# Shaping a minibinder against a nitrite reductase subunit

The target is the small subunit of nitrite reductase (NAD(P)H) from Ferrimonas: MSRYCTDWQDICALSELNPGEGVCALVQDQQLALFLLRSGQLFALDNHDPLGKANSVFRARVDEESRTLALEAAGQRRRYCLHSGRNLEQQEISLATFPVRVKNNRVQLALE

The starting design is an 86-residue minibinder: LLSLTFRKRGRRWTFILLFRPEPGEDEEEYVEFFDAIFALLDELEAAAAAEGAEDEDEATAEEVALMRKAVKKFRKAYEEYLKELQ

In silico complex, binder last:
């Protein structure tokens, strides 16, 4: 069983990402939301919000202290953990997450 | 941010789209971006239908159809953003 991802796809230059702002990405056939934090950490999650039924995760507000995403629609606020993708209000709901790293100032993503 | 990366290295394909819309951006630029992507997909579909290439080239008609569907969903994310921006 592999403990490390070894199939990294080069996505973009790190300089193309703005800390605190999400980017909508399509990598092959997978639609993702990418987030860069001011700490330098990267996160990649499925862009489809199953509760909002919309491809809107990239528009979430980032709370860097709690490492959570907040989405608001129709007067409802939904929050997801950046690291695990788990919904904080309905723990059976989660977003898929994907390994992401910076190497040589390039953002790289591992898909299965 | 609007970015398209398409590379073919032998039988391996890289297809990557990125966007981060910003207020005040020119919507015509996004229309041109998506038009170019669908034109590329049309070219890939035509290549997949060409005979005698099956033993070397990788994008099958089935793979191109999947990419086209994914791009349509990707464009919807942009269209939904535009509606909320108003």
């Amino acid at each position: 069983m592999s403990r490390y991802c070894t199939d990294w796809q080069d996505i973009c230059a790190l300089s193309e990402l703005n800390p605190g702002e999400g980017v909508c990405a399509l990598v092959q056939d997978q639609q993702l939301a990418l987030f860069l934090l001011r700490s330098g950490q990267l996160f990649a999650l499925d862009n489809h919000d199953p509760l909002g039924k919309a491809n809107s995760v990239f528009r979430a507000r980032v709370d860097e202290e709690s490492r959570t995403l907040a989405l608001e629609a129709a007067g409802q606020r939904r929050r997801y953990c950046l690291h695990s993708g788990r919904n904080l209000e309905q723990q059976e709901i989660s977003l898929a997450t994907f390994p992401v790293r910076v190497k040589n100032n390039r953002v790289q993503l591992a898909l299965e | 941010l609007l970015s398209l990366t398409f590379r073919k290295r032998g039988r391996r394909w890289t297809f990557i789209l990125l966007f981060r819309p910003e207020p005040g951006e020119d919507e015509e630029e996004y229309v041109e971006f998506f038009d170019a992507i669908f034109a590329l997909l049309d070219e890939l579909e035509a290549a997949a239908a060409a005979e005698g290439a099956e033993d070397e080239d990788e994008a099958t008609a089935e793979e191109v159809a999947l990419m086209r569907k994914a791009v349509k969903k990707f464009r919807k994310a942009y269209e939904e953003y535009l509606k909320e921006l108003q």

The site centres on the target strand running from Val23 to Val27. The binder's second strand lies alongside it, with Phe15, Leu17 and Phe19 making backbone hydrogen bonds to the target's Gln28, Leu26 and Cys24, respectively. The binder's second helix covers the neighbouring surface, from the target's Asp29 to its Arg59.

All structures and binding effects here are computed, and none has been tested by experiment. Each candidate makes its changes to the incumbent, the best binder so far, and is compared with it.

## The paired strand and the helix beside it

The first candidate is Leu1→Gly + Leu18→Ile. Leu1 rests against the target's Glu16 and Val23, while Leu18 sits among its Ile11, Cys12, Val23 and Ala25. The modelled interaction gets much weaker. Gly1 has no steady contact, Ile18 keeps only Cys12 and Val23, and the binder's Arg20 loses its salt bridge to the target's Glu21. Thinner hydrophobic packing is a likely cause, though either change could be responsible.

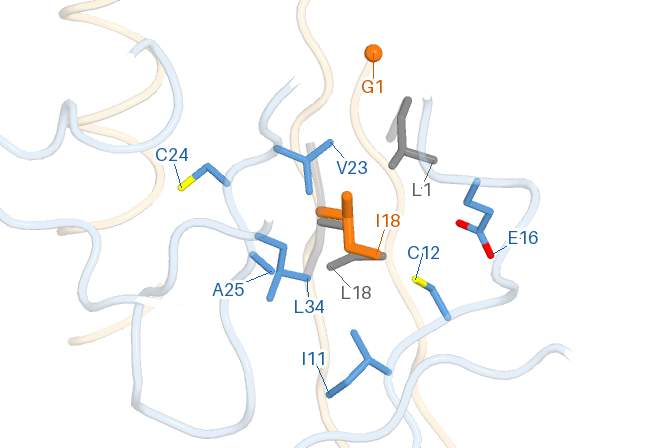
Leu1→Gly and Leu18→Ile, with old side chains in gray, new ones in orange, and target residues including Ile11, Cys12, Glu16 and Val23 in blue. Only one of the repeated predictions is pictured each time, with dashes for its possible hydrogen bonds; the text counts only contacts that most of the models share.

Glu84→Asp shortens a helix residue that forms a salt bridge with the target's Arg59. The modelled interaction gets stronger, and this candidate becomes the incumbent. Asp84 keeps the bridge, although the binder's Trp13 loses a backbone hydrogen bond to the target's Gln28. The contacts do not explain the gain, but a shorter acid may give up less freedom when it pairs with arginine.

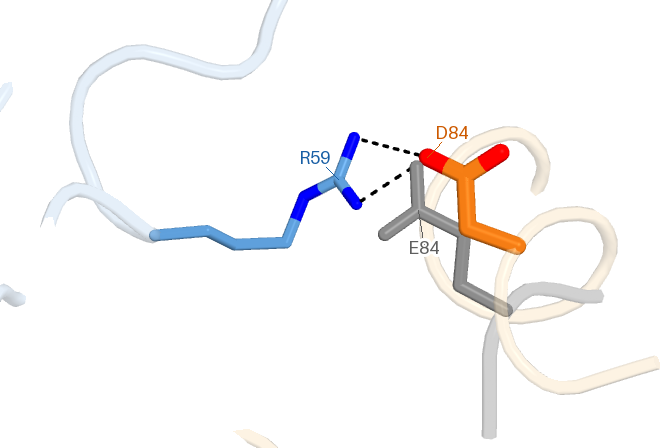
Glu84→Asp beside the target's Arg59.

Next comes Arg12→Met + Phe74→Tyr. Arg12 only grazes the target's Asp7, whereas Phe74 reaches from the helix to its Cys24, Ala25, Leu26 and Gln31. The result is a far weaker modelled interaction. The binder shifts, Met12 makes no lasting contact, and Tyr74 hydrogen-bonds to the backbone of the target's Leu26 and Gln28 while packing only against Leu26. Satisfying the new hydroxyl may pull the ring out of its seat, although that change is not tested alone.

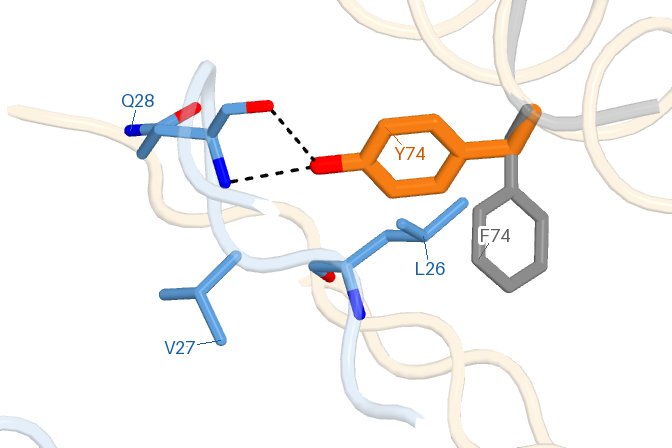
Phe74→Tyr near the target's Leu26, Val27 and Gln28, with the old binder laid onto the new pose.

Arg20→Lys alters a strand residue that touches the target's Val23 and Glu21 and forms a salt bridge with the latter. The modelled interaction weakens sharply. Lys20 still lies against Glu21, but the bridge and the Val23 contact are gone. In this incumbent, arginine's longer reach and broad charged tip seem to serve both partners in a way lysine cannot.

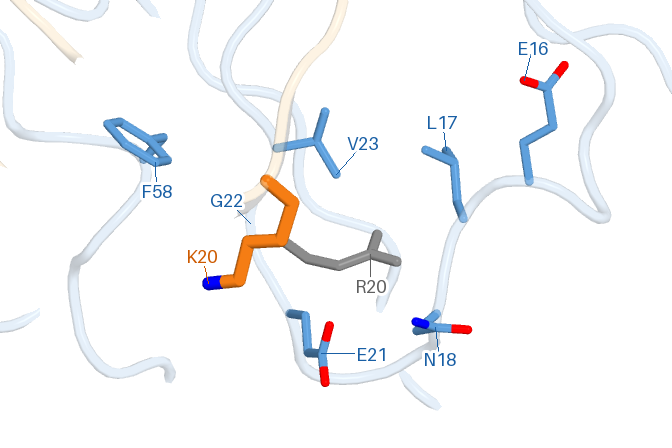
Arg20→Lys among target residues including Glu16, Glu21 and Val23.

In Leu18→Ile + Ala77→Gly, the old leucine contacts the target's Cys12 and Val23, and the old alanine meets its Asn55. The modelled interaction is much weaker, and the binder's placement is too uncertain to read contacts from. Glycine may loosen the helix, and isoleucine, which branches nearer the backbone, may fit the patch poorly. Their effects cannot be separated.

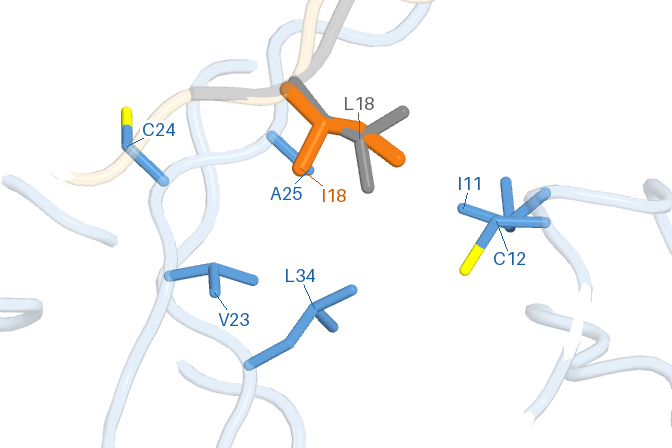
Leu18→Ile with nearby target residues, including Ile11, Cys12, Val23 and Ala25.

Ile16→Val trims a strand residue that leans on the target's Ile11. The modelled interaction holds about steady, so the incumbent stays. Val16 touches the target's Ile11 and Val27, and the binder's Trp13 regains its backbone bond to the target's Gln28. A slightly smaller branched side chain appears sufficient here.

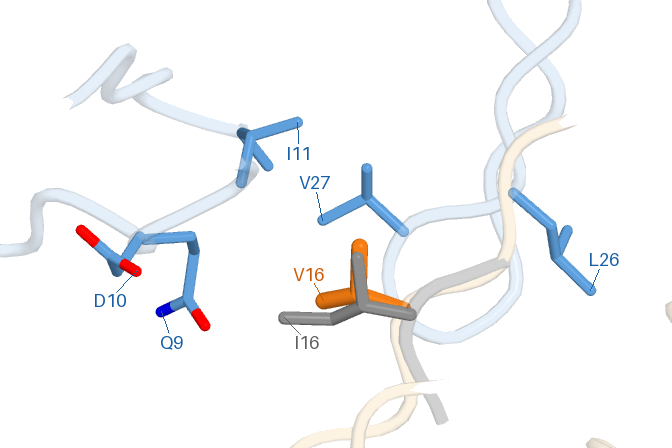
Ile16→Val near the target's Gln9, Asp10, Ile11, Leu26 and Val27.

## Around the target's Gln28 and Asn55

Trp13→Ile + Ala77→Met replaces a tryptophan with no steady target contact and the alanine beside the target's Asn55. The modelled interaction strengthens, and both changes join Asp84 in the new incumbent. Ile13 makes a backbone hydrogen bond to the target's Gln28, and Met77 spans its Cys24, Asn55 and Phe58. Some packing is lost elsewhere, including that between the binder's Arg20 and the target's Glu21. Methionine plausibly fills space that alanine leaves empty, but neither change can claim the gain alone.

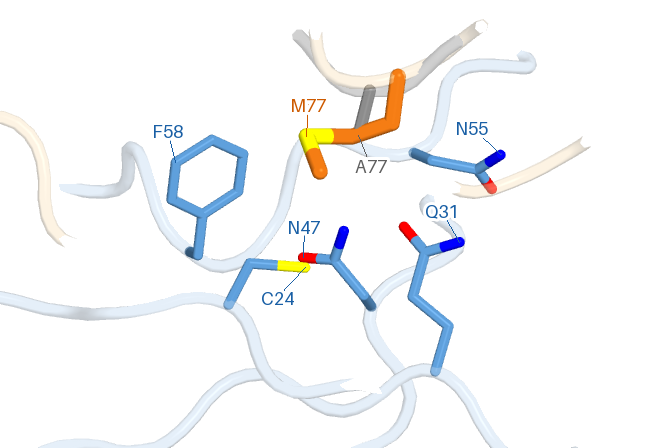
Ala77→Met with the target's Cys24, Gln31, Asn47, Asn55 and Phe58.

The next candidate is Thr14→Ile + Asp57→Gly. Thr14 brushes the target's Gln9 and Gln28, and Asp57 has no regular partner on the target. There is little difference in the modelled interaction, and neither change is kept. Ile14 only skims Gln9 and Gly57 remains unengaged, suggesting that both positions are peripheral.

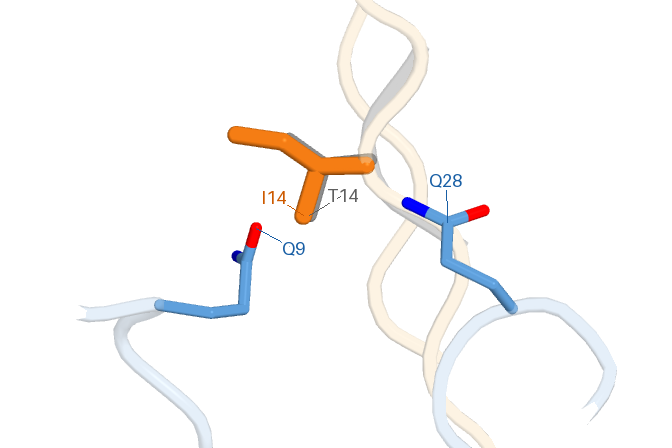
Thr14→Ile beside the target's Gln9 and Gln28.

Met77→Leu puts a branched side chain where methionine contacts the target's Cys24, Asn55 and Phe58. This makes the modelled interaction much weaker. Leu77 has only glancing contact with the target's Cys24, Gln31 and Asn55, and the binder settles differently. Since both side chains are hydrophobic, methionine's length and flexibility are probably what suit this spot.

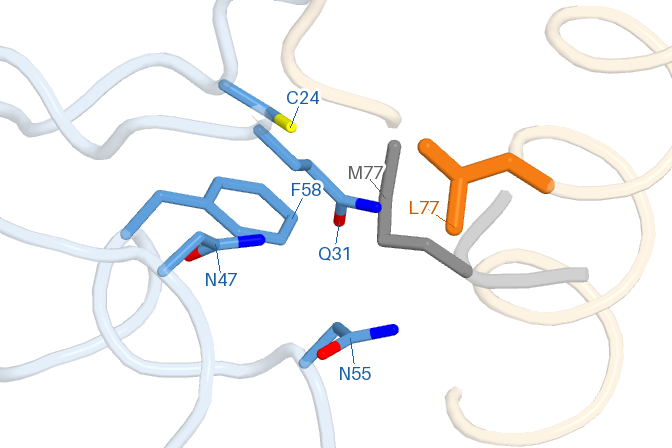
Met77→Leu among the target's Cys24, Gln31, Asn47, Asn55 and Phe58.

## Side chains along the strand pairing

Ile13→Ser + Leu17→Trp changes two strand residues. Ile13 bonds through its backbone to the target's Gln28, while Leu17 both pairs with and rests against its Leu26. A large weakening of the modelled interaction follows. Trp17 keeps its links to Leu26, but Ser13 disengages, the pose moves, and the binder's Ala70 and Phe74 lose some packing. The bulky ring may crowd the helix, or serine may support the strand less well.

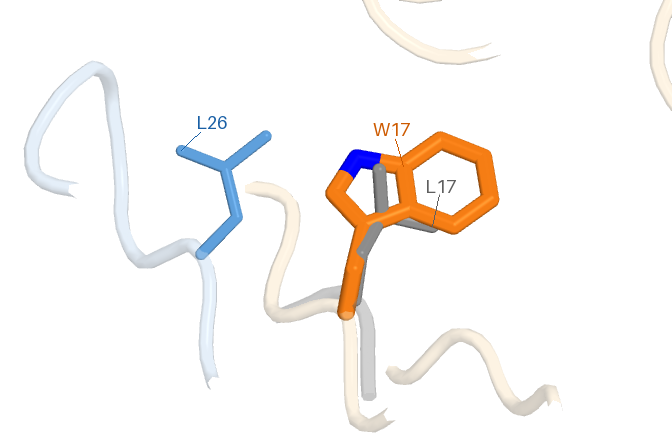
Leu17→Trp beside the target's Leu26.

Arg20→Lys is now tried in the present incumbent, where arginine hydrogen-bonds to the backbone of the target's Glu16 and lies against its Glu16 and Val23. The modelled interaction is essentially unchanged, and Arg20 stays. Lysine reproduces all of these contacts. The contrast with the earlier attempt probably reflects the setting, since this time there is no salt bridge with the target's Glu21 to lose.

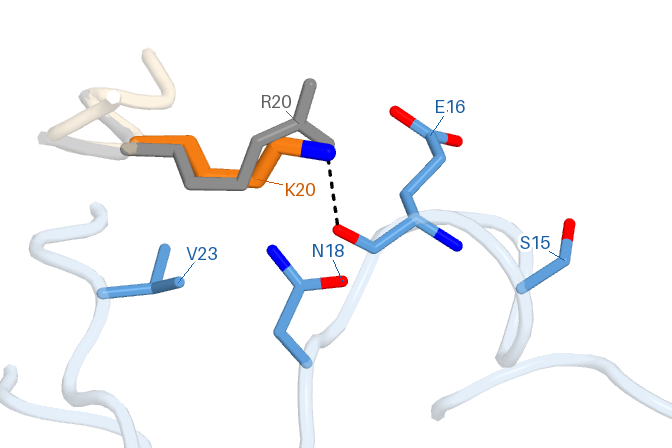
Arg20→Lys with the target's Ser15, Glu16, Asn18 and Val23.

Leu17→Ile moves the branch point of the residue that pairs with and touches the target's Leu26. The modelled interaction stays about level, leaving the incumbent in place. Ile17 preserves both the backbone pairing and the packing, so either of these medium-sized hydrophobic residues seems to fit.

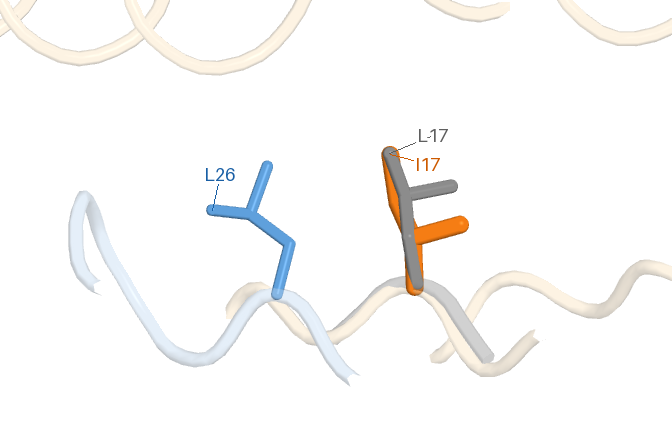
Leu17→Ile next to the target's Leu26.

Phe19→Trp enlarges a residue whose backbone pairs with the target's Cys24 and which also contacts its Phe58. The modelled interaction comes out far weaker. Trp19 retains both relationships, so the contacts offer no explanation. The larger ring may simply be harder to accommodate.

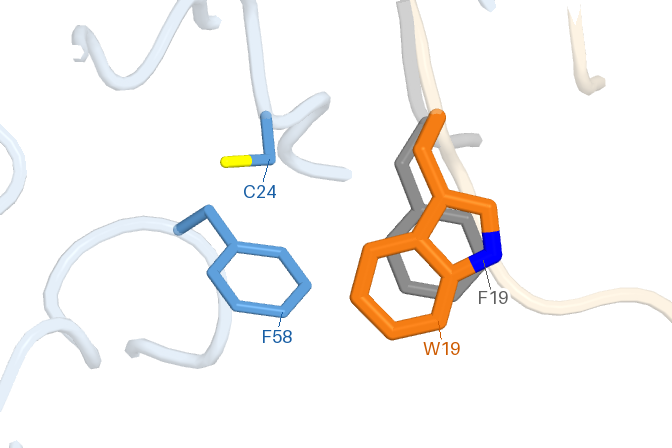
Phe19→Trp with the target's Cys24 and Phe58.

## The strand near Ile11 and the helix near Arg59 of the target

Phe15→Val + Asp84→Thr involves both strand and helix. Phe15 pairs with the backbone of the target's Gln28, and Asp84 holds the salt bridge to its Arg59. Together the changes greatly weaken the modelled interaction. The binder moves, Val15 only skims the target from Leu26 to Gln28, and Thr84 has no stable contact. Neutral threonine cannot replace the charge pair, but the lost strand pairing may matter as much.

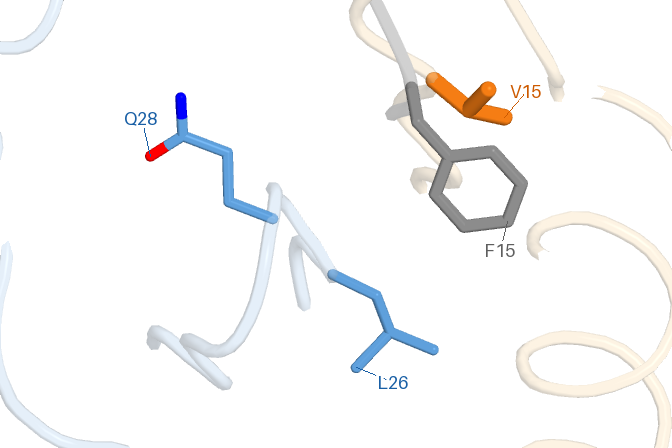
Phe15→Val near the target's Leu26 and Gln28.

Ile16→Trp places a large ring where isoleucine meets the target's Ile11. The modelled interaction becomes much weaker. Trp16 touches the target's Asp10, Ile11 and Val27 and hydrogen-bonds to the Ile11 backbone, but the binder's neighbouring Phe15 loses its pairing with the target's Gln28. The bulk probably pries the strands apart locally, costing more than the added contacts return.

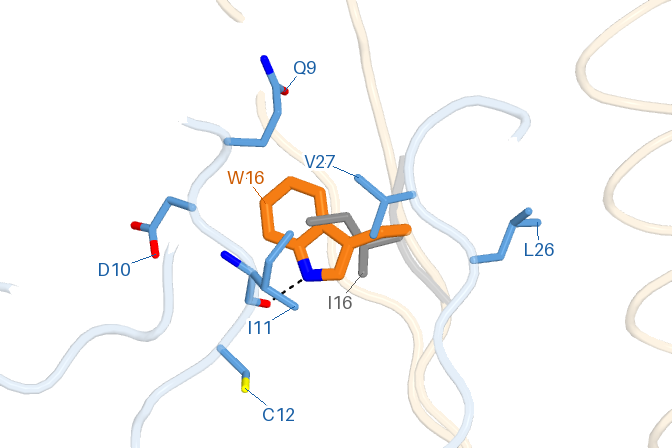
Ile16→Trp among target residues including Asp10, Ile11 and Val27.

Val71→Thr + Tyr81→Phe alters the helix, where Val71 lightly brushes the target's Leu26 and Tyr81 lies against its Arg59. The candidate's modelled interaction is far weaker. Thr71 makes no steady contact, and in a shifted pose Phe81 meets the target's Asn55 and Phe58, while the binder's Phe19 and Arg20 lose contacts. Tyrosine's hydroxyl may help keep the ring near Arg59, though the added polarity at position 71 could also contribute.

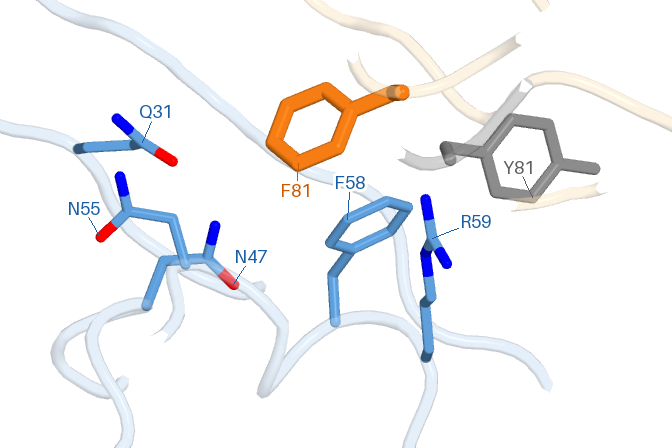
Tyr81→Phe with target residues including Asn55, Phe58 and Arg59.

## The whole interface

The best design carries Trp13→Ile + Ala77→Met + Glu84→Asp. Its modelled interaction is much stronger than that of the starting design, and its interface is predicted with confidence.

Its sequence is: LLSLTFRKRGRRITFILLFRPEPGEDEEEYVEFFDAIFALLDELEAAAAAEGAEDEDEATAEEVALMRKAVKKFRKMYEEYLKDLQ

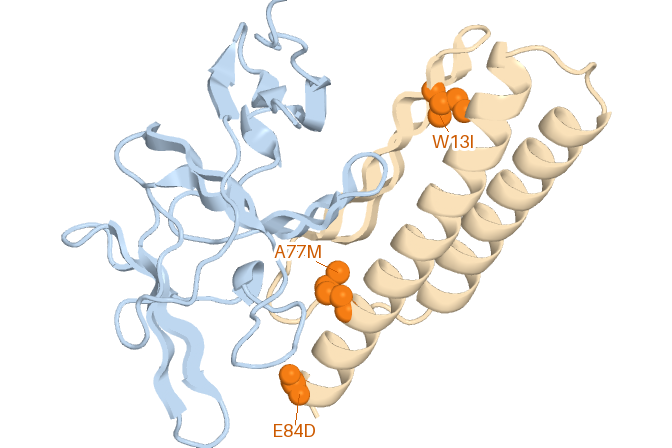
The final complex, with the target in pale blue, the binder in pale orange, and side chains that differ from the start as orange spheres.

The predictions favor a binder whose strand stays paired with the target's Gln28, Leu26 and Cys24, through the backbone of binder positions 13, 15, 17 and 19. Along that strand they favor moderately sized hydrophobic side chains: isoleucine or valine at 16, facing the target's Ile11, and leucine or isoleucine at 17, facing its Leu26. The binder's Leu18 and Phe19 are the best-supported choices against the target's Val23 and Phe58, respectively. Position 20 suits a long, positively charged side chain, with arginine the safer option across settings.

On the binder's helix, the predictions favor Phe74 over the target's Cys24 to Leu26, and a long, flexible Met77 reaching its Cys24, Asn55 and Phe58. The binder's Tyr81 and the short acid Asp84 complete the interface at the target's Arg59.

The clearest things to avoid, each predicted to weaken binding on its own, are tryptophan at 16 or 19 and leucine at 77. Isoleucine at 18, valine at 15, tryptophan at 17, tyrosine at 74, phenylalanine at 81 and threonine at 84 are also suspect, though each appears only alongside another change. Overall, the predictions favor side chains that fill the available space while leaving the backbone pairing intact.